The target is the RNA polymerase sigma factor 70 region 4 type 2 domain-containing protein from Mycobacteriaceae.

Target sequence: MSAFDDAALRYEAALRRLPDAHSLALRLRGAGVADEVICQYLQIEPEGLDSVLELARQKLDAELQKFPKP

Starting binder: MKSSKSSSSSKSSRRRRRREQKKIARKMIKIFNKEFEKIEKAYESLDPDDEEAYEEAIKEYREYLAKTEKLLKLIVKYEESGNYEELLEELD

Predicted structure:
């Protein structure tokens, strides 16, 4: 398997351990969805988006650290 | 001549858009959760010495990733046109 496939699988597994709203926010941002539209899908005010994304990213990093490195 | 701001994005149109986006978000989350559950079970019972089973599980993960990417890209495509009905059909 390629190194890309392995990294992608770990990333997805970590995303799945987050609350649905946080994982959706990261997925939408990664897909290139505009911030205004992300807020609409999450049903949050624009002022809260940066905080939601930062929290989601912190949780994602914590989950990624739980995977063993070879 | 007439300077106009289109009011096609009125209050009722905005409320309808929010309802449709809520439906789309719920459907996407449901699809991701259902598909991931299959992957999780496959990996949970995986025999590390069974290389064929391992390759099959990786293939299923790759297909899941492609599906999630495709679904997210549909949002980008249809948000430009506002064609939420067609997007919802793609999710079915």
């Amino acid at each position: 398997m390629s190194a890309f496939d392995d990294a992608a699988l770990r990333y997805e597994a970590a995303l799945r351990r987050l609350p649905d709203a946080h994982s959706l926010a990261l997925r939408l941002r990664g897909a290139g969805v505009a911030d205004e539209v992300i807020c609409q899908y999450l049903q949050i005010e624009p002022e809260g988006l940066d905080s939601v994304l930062e929290l989601a990213r912190q949780k994602l990093d914590a989950e990624l650290q739980k995977f063993p490195k070879p | 001549m007439k300077s106009s701001k289109s009011s096609s994005s009125s209050k009722s149109s905005r409320r309808r858009r929010r309802r449709e986006q809520k439906k789309i978000a719920r459907k996407m989350i449901k699809i991701f959760n259902k598909e991931f559950e299959k992957i999780e079970k496959a990996y949970e019972s995986l025999d590390p010495d069974d290389e064929e089973a391992y390759e099959e599980a990786i293939k299923e993960y790759r297909e899941y990733l492609a599906k999630t990417e495709k679904l997210l890209k549909l949002i980008v495509k249809y948000e430009e046109s506002g064609n939420y009905e067609e997007l919802l059909e793609e999710l079915d």

All the structures and binding outcomes here come from computation, and none has been measured.

Step 1. What does Ile58Ser + Leu65Pro do to the starting binder, the initial baseline? In the binder's second helix, Ile58 rests on target Met1 and Leu65 on target Glu12.

Prediction: Computed binding goes up, and this becomes the baseline. Ser58 lets go of Met1, while Pro65 still meets Glu12. Proline usually strains a helix, and the contacts do not explain the gain.

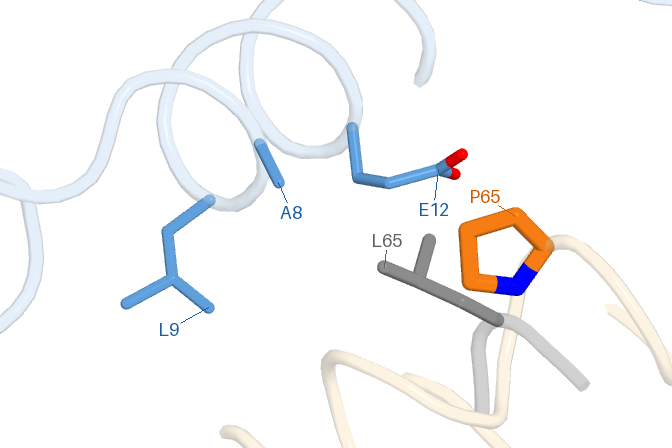
Leu65Pro beside target Ala8, Leu9 and Glu12, with the old side chain gray, the new one orange and target residues blue. Dashes in these pictures mark polar contacts in a single prediction; some don't hold up in repeat predictions, and the text doesn't count them.

Step 2. How does Gln21Arg + Lys73Ala compare? Gln21, in the binder's first helix, hydrogen-bonds to target Gln40 and touches target Tyr41. Lys73 lies against target Ala31.

Prediction: The designs come out about level, so the baseline stays. Arg21 preserves glutamine's contacts and reaches target Val37, perhaps offsetting the lost Ala31 contact.

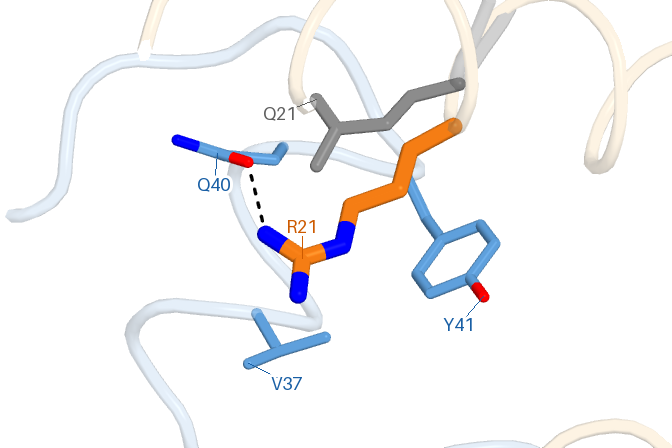
Gln21Arg with target Val37, Gln40 and Tyr41.

Step 3. What follows from Ile29Leu + Ile75Trp + Glu79Leu? Binder Ile29 touches target Asp20. In the second helix, Ile75 leans on target Tyr41, while Glu79 hydrogen-bonds to that tyrosine and touches target Val37.

Prediction: The variant falls far behind in the prediction and is dropped. Trp75 spreads onto target Leu24 and Leu28, but the binder shifts, and its residues 21, 24 and 79 lose Tyr41. Tryptophan's bulk and leucine's inability to hydrogen-bond may both contribute.

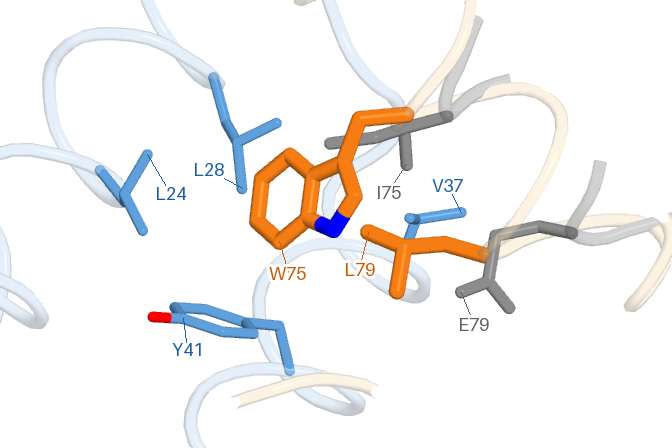
Ile75Trp + Glu79Leu with target Leu24, Leu28, Val37 and Tyr41, the old binder overlaid on the new pose.

Step 4. What about Ala25Phe + Pro48Tyr? Ala25, in the binder's first helix, grazes target Leu24 and Tyr41. Pro48 sits in a loop without lasting target contact.

Prediction: Computed binding drops sharply, and neither is kept. Phe25 presses on target Asp20, Ala21 and Leu24, while Tyr48 only brushes the target. The ring may crowd a space suited to alanine, though losing proline could also unsettle the loop.

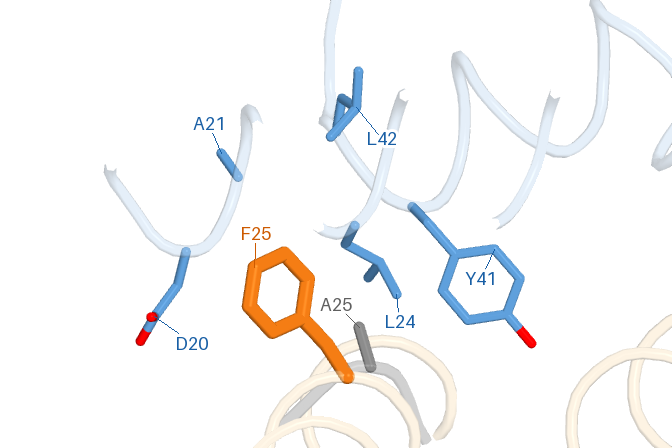
Ala25Phe among target Asp20, Ala21, Leu24, Tyr41 and Leu42.

Step 5. How does Tyr54Met + Ile75Phe + Glu79Trp fare? Binder Tyr54 just reaches target Met1. Ile75 and Glu79 both meet target Tyr41, with Glu79 also on target Val37.

Prediction: The set is predicted to weaken binding greatly and is discarded. Phe75 adds target Leu28 and Val37, but Trp79 trades Tyr41 for target Gln40, and the binder moves. As in step 3, extra bulk here seems to pull the first helix's residues 21 and 24 off Tyr41.

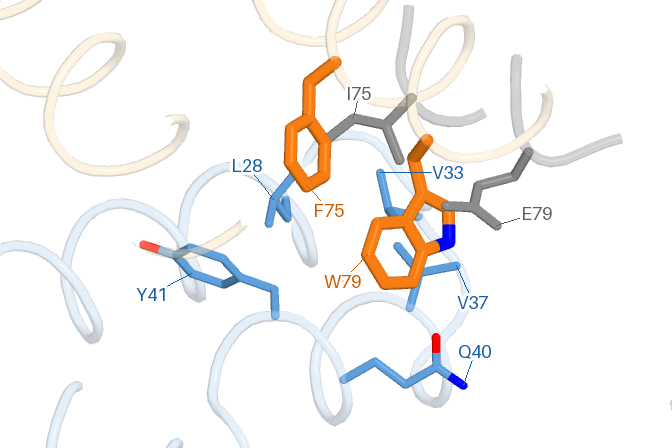
Ile75Phe + Glu79Trp with target Leu28, Val33, Val37, Gln40 and Tyr41.

Step 6. What is the effect of Glu40Arg + Tyr84Arg? Binder Glu40, in the first helix, skims target Arg16, and Tyr84, in the third, skims target Tyr41.

Prediction: Computed binding goes down, leaving the baseline in place. Arg40 puts a positive charge near Arg16, so repulsion is plausible, although Arg84 also gives up its light target contact.

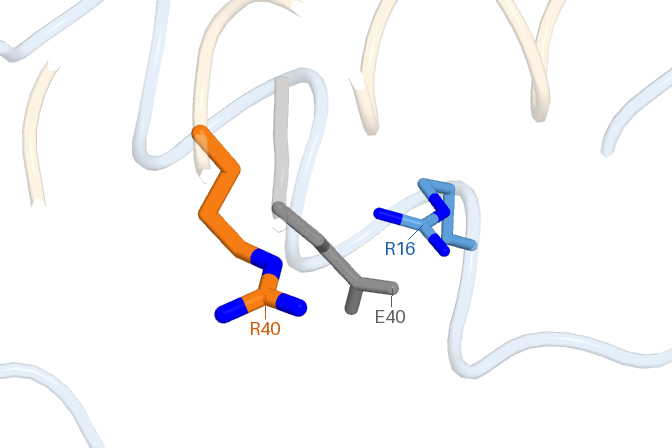
Glu40Arg next to target Arg16.

Step 7. Where does Leu72Ile + Ile75Met + Glu79His lead? Binder Leu72 covers target Arg27, Leu28 and Ala31. Ile75 touches target Tyr41, and Glu79 touches target Val37 and hydrogen-bonds to Tyr41.

Prediction: The trio comes out ahead in the prediction and becomes the baseline. Ile72 and His79 preserve their predecessors' contacts, and Met75 extends to Leu28 and Val37. Flexible methionine may fill this hydrophobic patch without displacing its neighbours, but the credit cannot be divided.

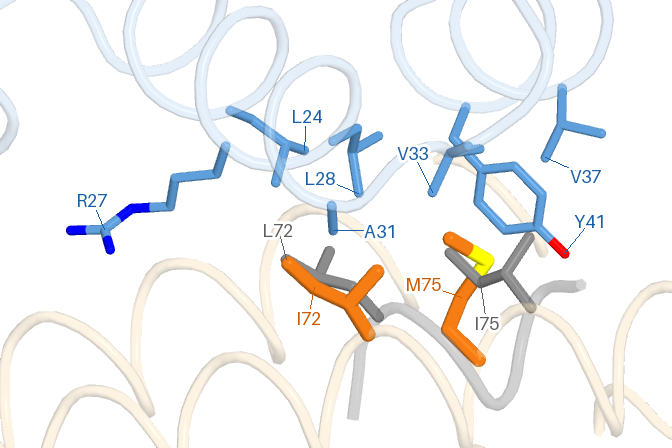
Leu72Ile + Ile75Met with target Arg27, Leu28, Ala31, Val37 and Tyr41.

Step 8. What happens with Glu37Val + Met75Phe? Binder Glu37 is at the fringe of target Arg16, and Met75 spans target Leu28, Val37 and Tyr41.

Prediction: The pair is predicted to weaken binding and is not kept. Phe75 misses target Val37, suggesting that a rigid ring fits less well. Binder Val37 also removes a negative charge near Arg16.

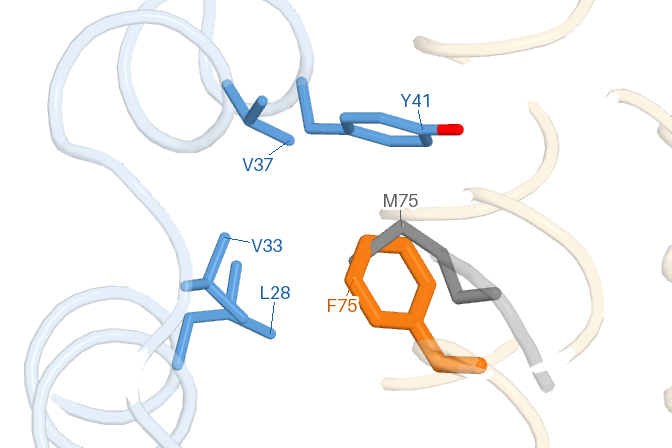
Met75Phe with target Leu28, Val33, Val37 and Tyr41.

Step 9. How does the binder respond to Lys5Ser + Ala57Val + His79Asp? Of the old residues, only His79 consistently meets the target, touching Val37 and Tyr41 and hydrogen-bonding to the latter.

Prediction: Computed binding falls steeply, so the baseline holds. Asp79 retains the hydrogen bond, but both it and binder Met75 lose Val37. Aspartate may be too short and polar to cover this surface.

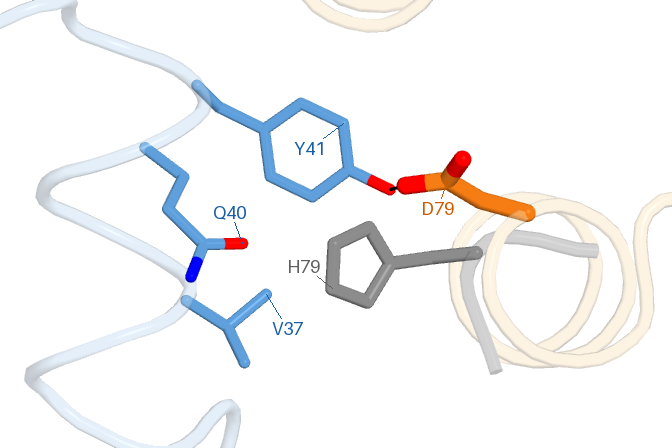
His79Asp with target Val37, Gln40 and Tyr41.

Step 10. What comes of Ile29Met + Tyr61Leu? Binder Ile29 lies on target Asp20 and Leu24. Tyr61, in the second helix, touches target Leu9 and hydrogen-bonds to target Asp6.

Prediction: The pair is predicted to strengthen binding and becomes the baseline. Met29 keeps the same partners. Leu61 gives up Asp6 and nestles against target Asp5, Ala8 and Leu9, while binder Phe36 gains Leu9 and binder Tyr43 hydrogen-bonds to Asp5. The smaller leucine may let these helices settle together, though Met29 could contribute.

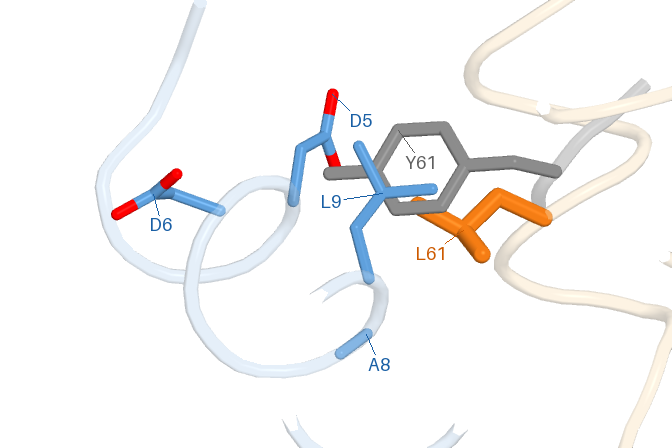
Tyr61Leu with target Asp5, Asp6, Ala8 and Leu9.

Step 11. What does Phe36Leu + Asn83Glu bring? Phe36, in the binder's first helix, touches target Leu9, Glu12 and Arg16. Asn83 is a loop residue off the interface.

Prediction: Computed binding is about the same, and the baseline remains. Leu36 loses Leu9 but holds Glu12 and Arg16, so an aromatic ring seems optional here.

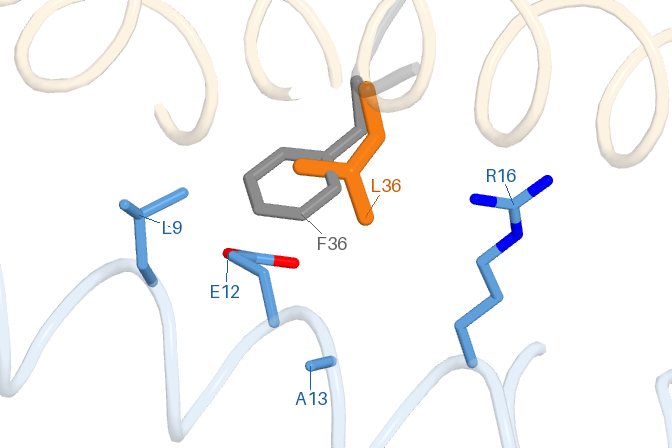
Phe36Leu with target Leu9, Glu12, Ala13 and Arg16.

Step 12. And Glu52Lys + Ala57Val + Leu74Lys? All lie in the binder's second helix, with no persistent target contact.

Prediction: The variant ties with the baseline and is set aside. The new side chains also stay clear of the target, which probably explains the tolerance.

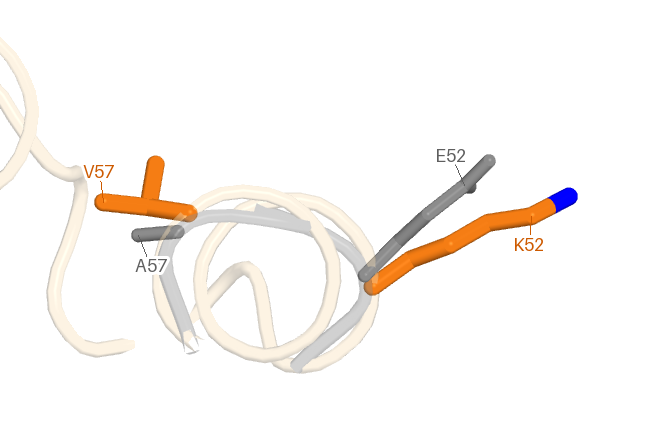
Glu52Lys + Ala57Val, with no target residue near enough to draw.

Step 13. How does Ser3Leu + Glu40Met perform? Binder Ser3 is off the interface, while Glu40 now forms a salt bridge with target Arg16.

Prediction: There is little change in computed binding, and neither is adopted. Met40 lies along Arg16, and binder Glu37 takes over the salt bridge, which may compensate.

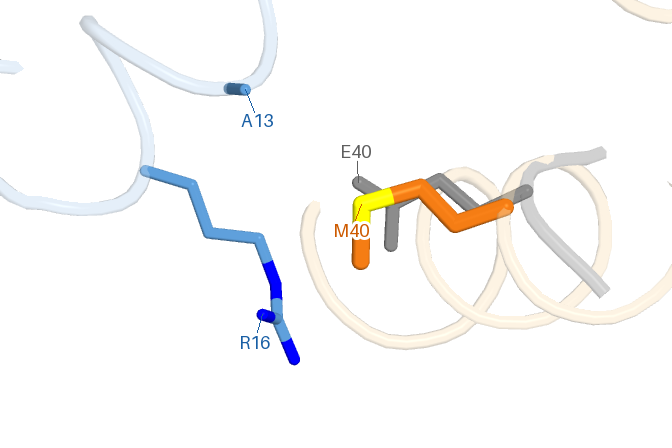
Glu40Met with target Ala13 and Arg16.

Step 14. What results from Gln21Arg + Pro65Leu? Binder Gln21 hydrogen-bonds to target Gln40 and touches target Tyr41. Pro65 by now has no regular target partner.

Prediction: The result is roughly even, so the baseline stands. Arg21 bonds to the Gln40 backbone, and Leu65 meets target Phe4 and Glu12. Restoring leucine at little apparent cost suggests that proline is not essential.

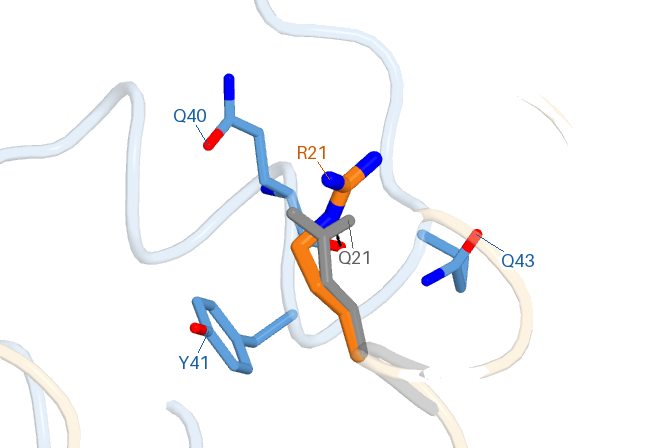
Gln21Arg with target Gln40, Tyr41 and Gln43.

Step 15. What does Phe36Leu + Ile72Tyr do? Binder Phe36 touches target Leu9, Glu12 and Arg16, and Ile72 sits against target Arg27, Leu28 and Ala31.

Prediction: This design comes out far behind in the prediction and is dropped. Since Phe36Leu was tolerated in step 11, Tyr72 is the likely cause. It has the same partners as isoleucine, but may be too large or polar for the site.

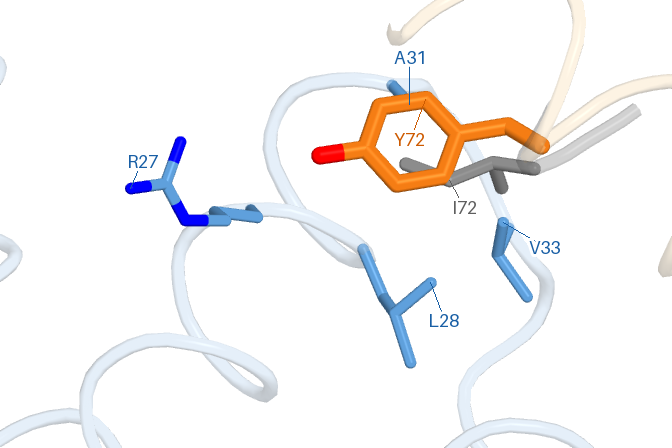
Ile72Tyr with target Arg27, Leu28, Ala31 and Val33.

Step 16. What about Phe32Ile + Ala57Val? Phe32, in the binder's first helix, rests on target Arg27, and Ala57 has no target partner.

Prediction: Computed binding hardly moves, and the baseline is retained. Ile32 still meets Arg27, so hydrophobic contact with the arginine's carbon chain may be enough.

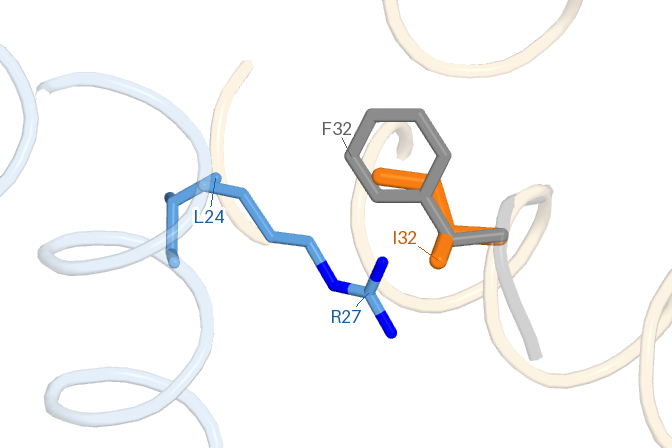
Phe32Ile with target Leu24 and Arg27.

Step 17. How does Lys2Ser + His79Asp compare? Binder Lys2 is off the interface. His79 touches target Val37 and hydrogen-bonds to target Tyr41.

Prediction: Computed binding goes down, and the pair is discarded. Asp79 keeps Tyr41 and again loses Val37. Together with step 9, this suggests that the hydrogen bond alone is insufficient.

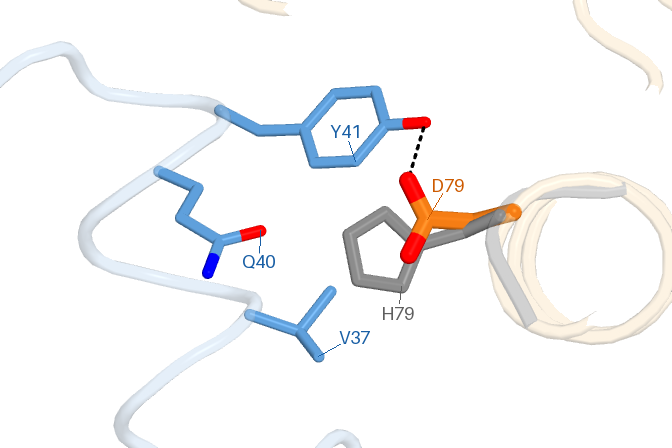
His79Asp beside target Val37, Gln40 and Tyr41.

Step 18. What happens with Gln21Val + His79Arg? Both old binder residues touch target Tyr41. Gln21 hydrogen-bonds to target Gln40, and His79 to Tyr41 itself.

Prediction: The pair is predicted to weaken binding substantially and is not kept. Val21 cannot make a side-chain hydrogen bond, and Arg79, though still on target Val37, bonds to Gln40 instead of Tyr41. Either change could be responsible.

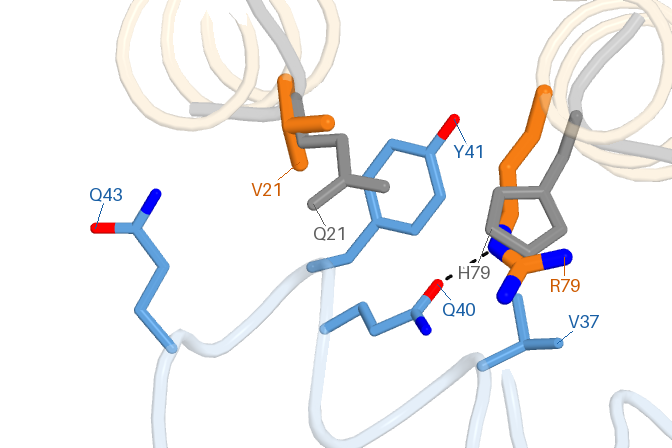
Gln21Val + His79Arg with target Val37, Gln40, Tyr41 and Gln43.

Step 19. Where does Gln21Arg + Tyr54Lys land? Binder Gln21 engages target Gln40 and Tyr41. Tyr54 now touches target Met1 and hydrogen-bonds to target Asp5 and the backbone of target Ser2.

Prediction: It comes out about level, and the baseline stays. Arg21 still touches Gln40 and Tyr41, and binder His79 gains a hydrogen bond to Gln40. Lys54 loses the target, so the tyrosine's contacts appear dispensable.

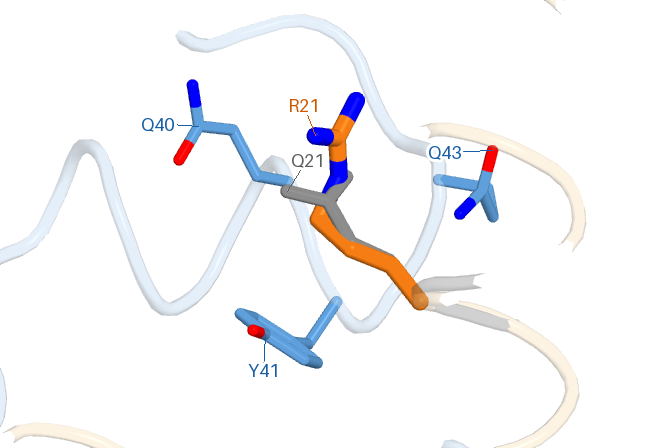
Gln21Arg beside target Gln40, Tyr41 and Gln43.

The best design overall is the baseline from step 10, carrying Ile29Met + Ile58Ser + Tyr61Leu + Leu65Pro + Leu72Ile + Ile75Met + Glu79His. It comes out far ahead of the start in the prediction, with a confidently modelled interface.

Final binder: MKSSKSSSSSKSSRRRRRREQKKIARKMMKIFNKEFEKIEKAYESLDPDDEEAYEEASKELREYPAKTEKLIKLMVKYHESGNYEELLEELD

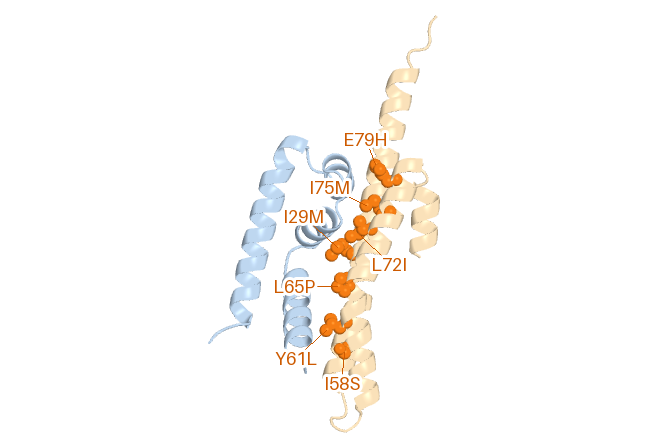
The whole final complex, with the target pale blue, the binder pale orange and side chains that differ from the start as orange spheres.

The predictions favor a binder whose second helix fits closely over target Leu28, Ala31, Val37 and Tyr41. That means an aliphatic side chain such as isoleucine at binder position 72, flexible methionine at 75, and at 79 a residue such as histidine that both covers Val37 and hydrogen-bonds to Tyr41. Leucine at 61 suits target Ala8 and Leu9.

Along the binder's first helix, they favor glutamine or arginine at 21 near target Gln40, a small residue at 25, and methionine at 29 against target Asp20 and Leu24. Positions 32 and 36 accept aromatic or aliphatic side chains, and a glutamate at 37 or 40 complements target Arg16.

Most of this evidence comes from combined substitutions, but it argues against aromatic bulk at binder positions 25, 72 and 75, a positive charge at 40, and aspartate, leucine, tryptophan or arginine at 79.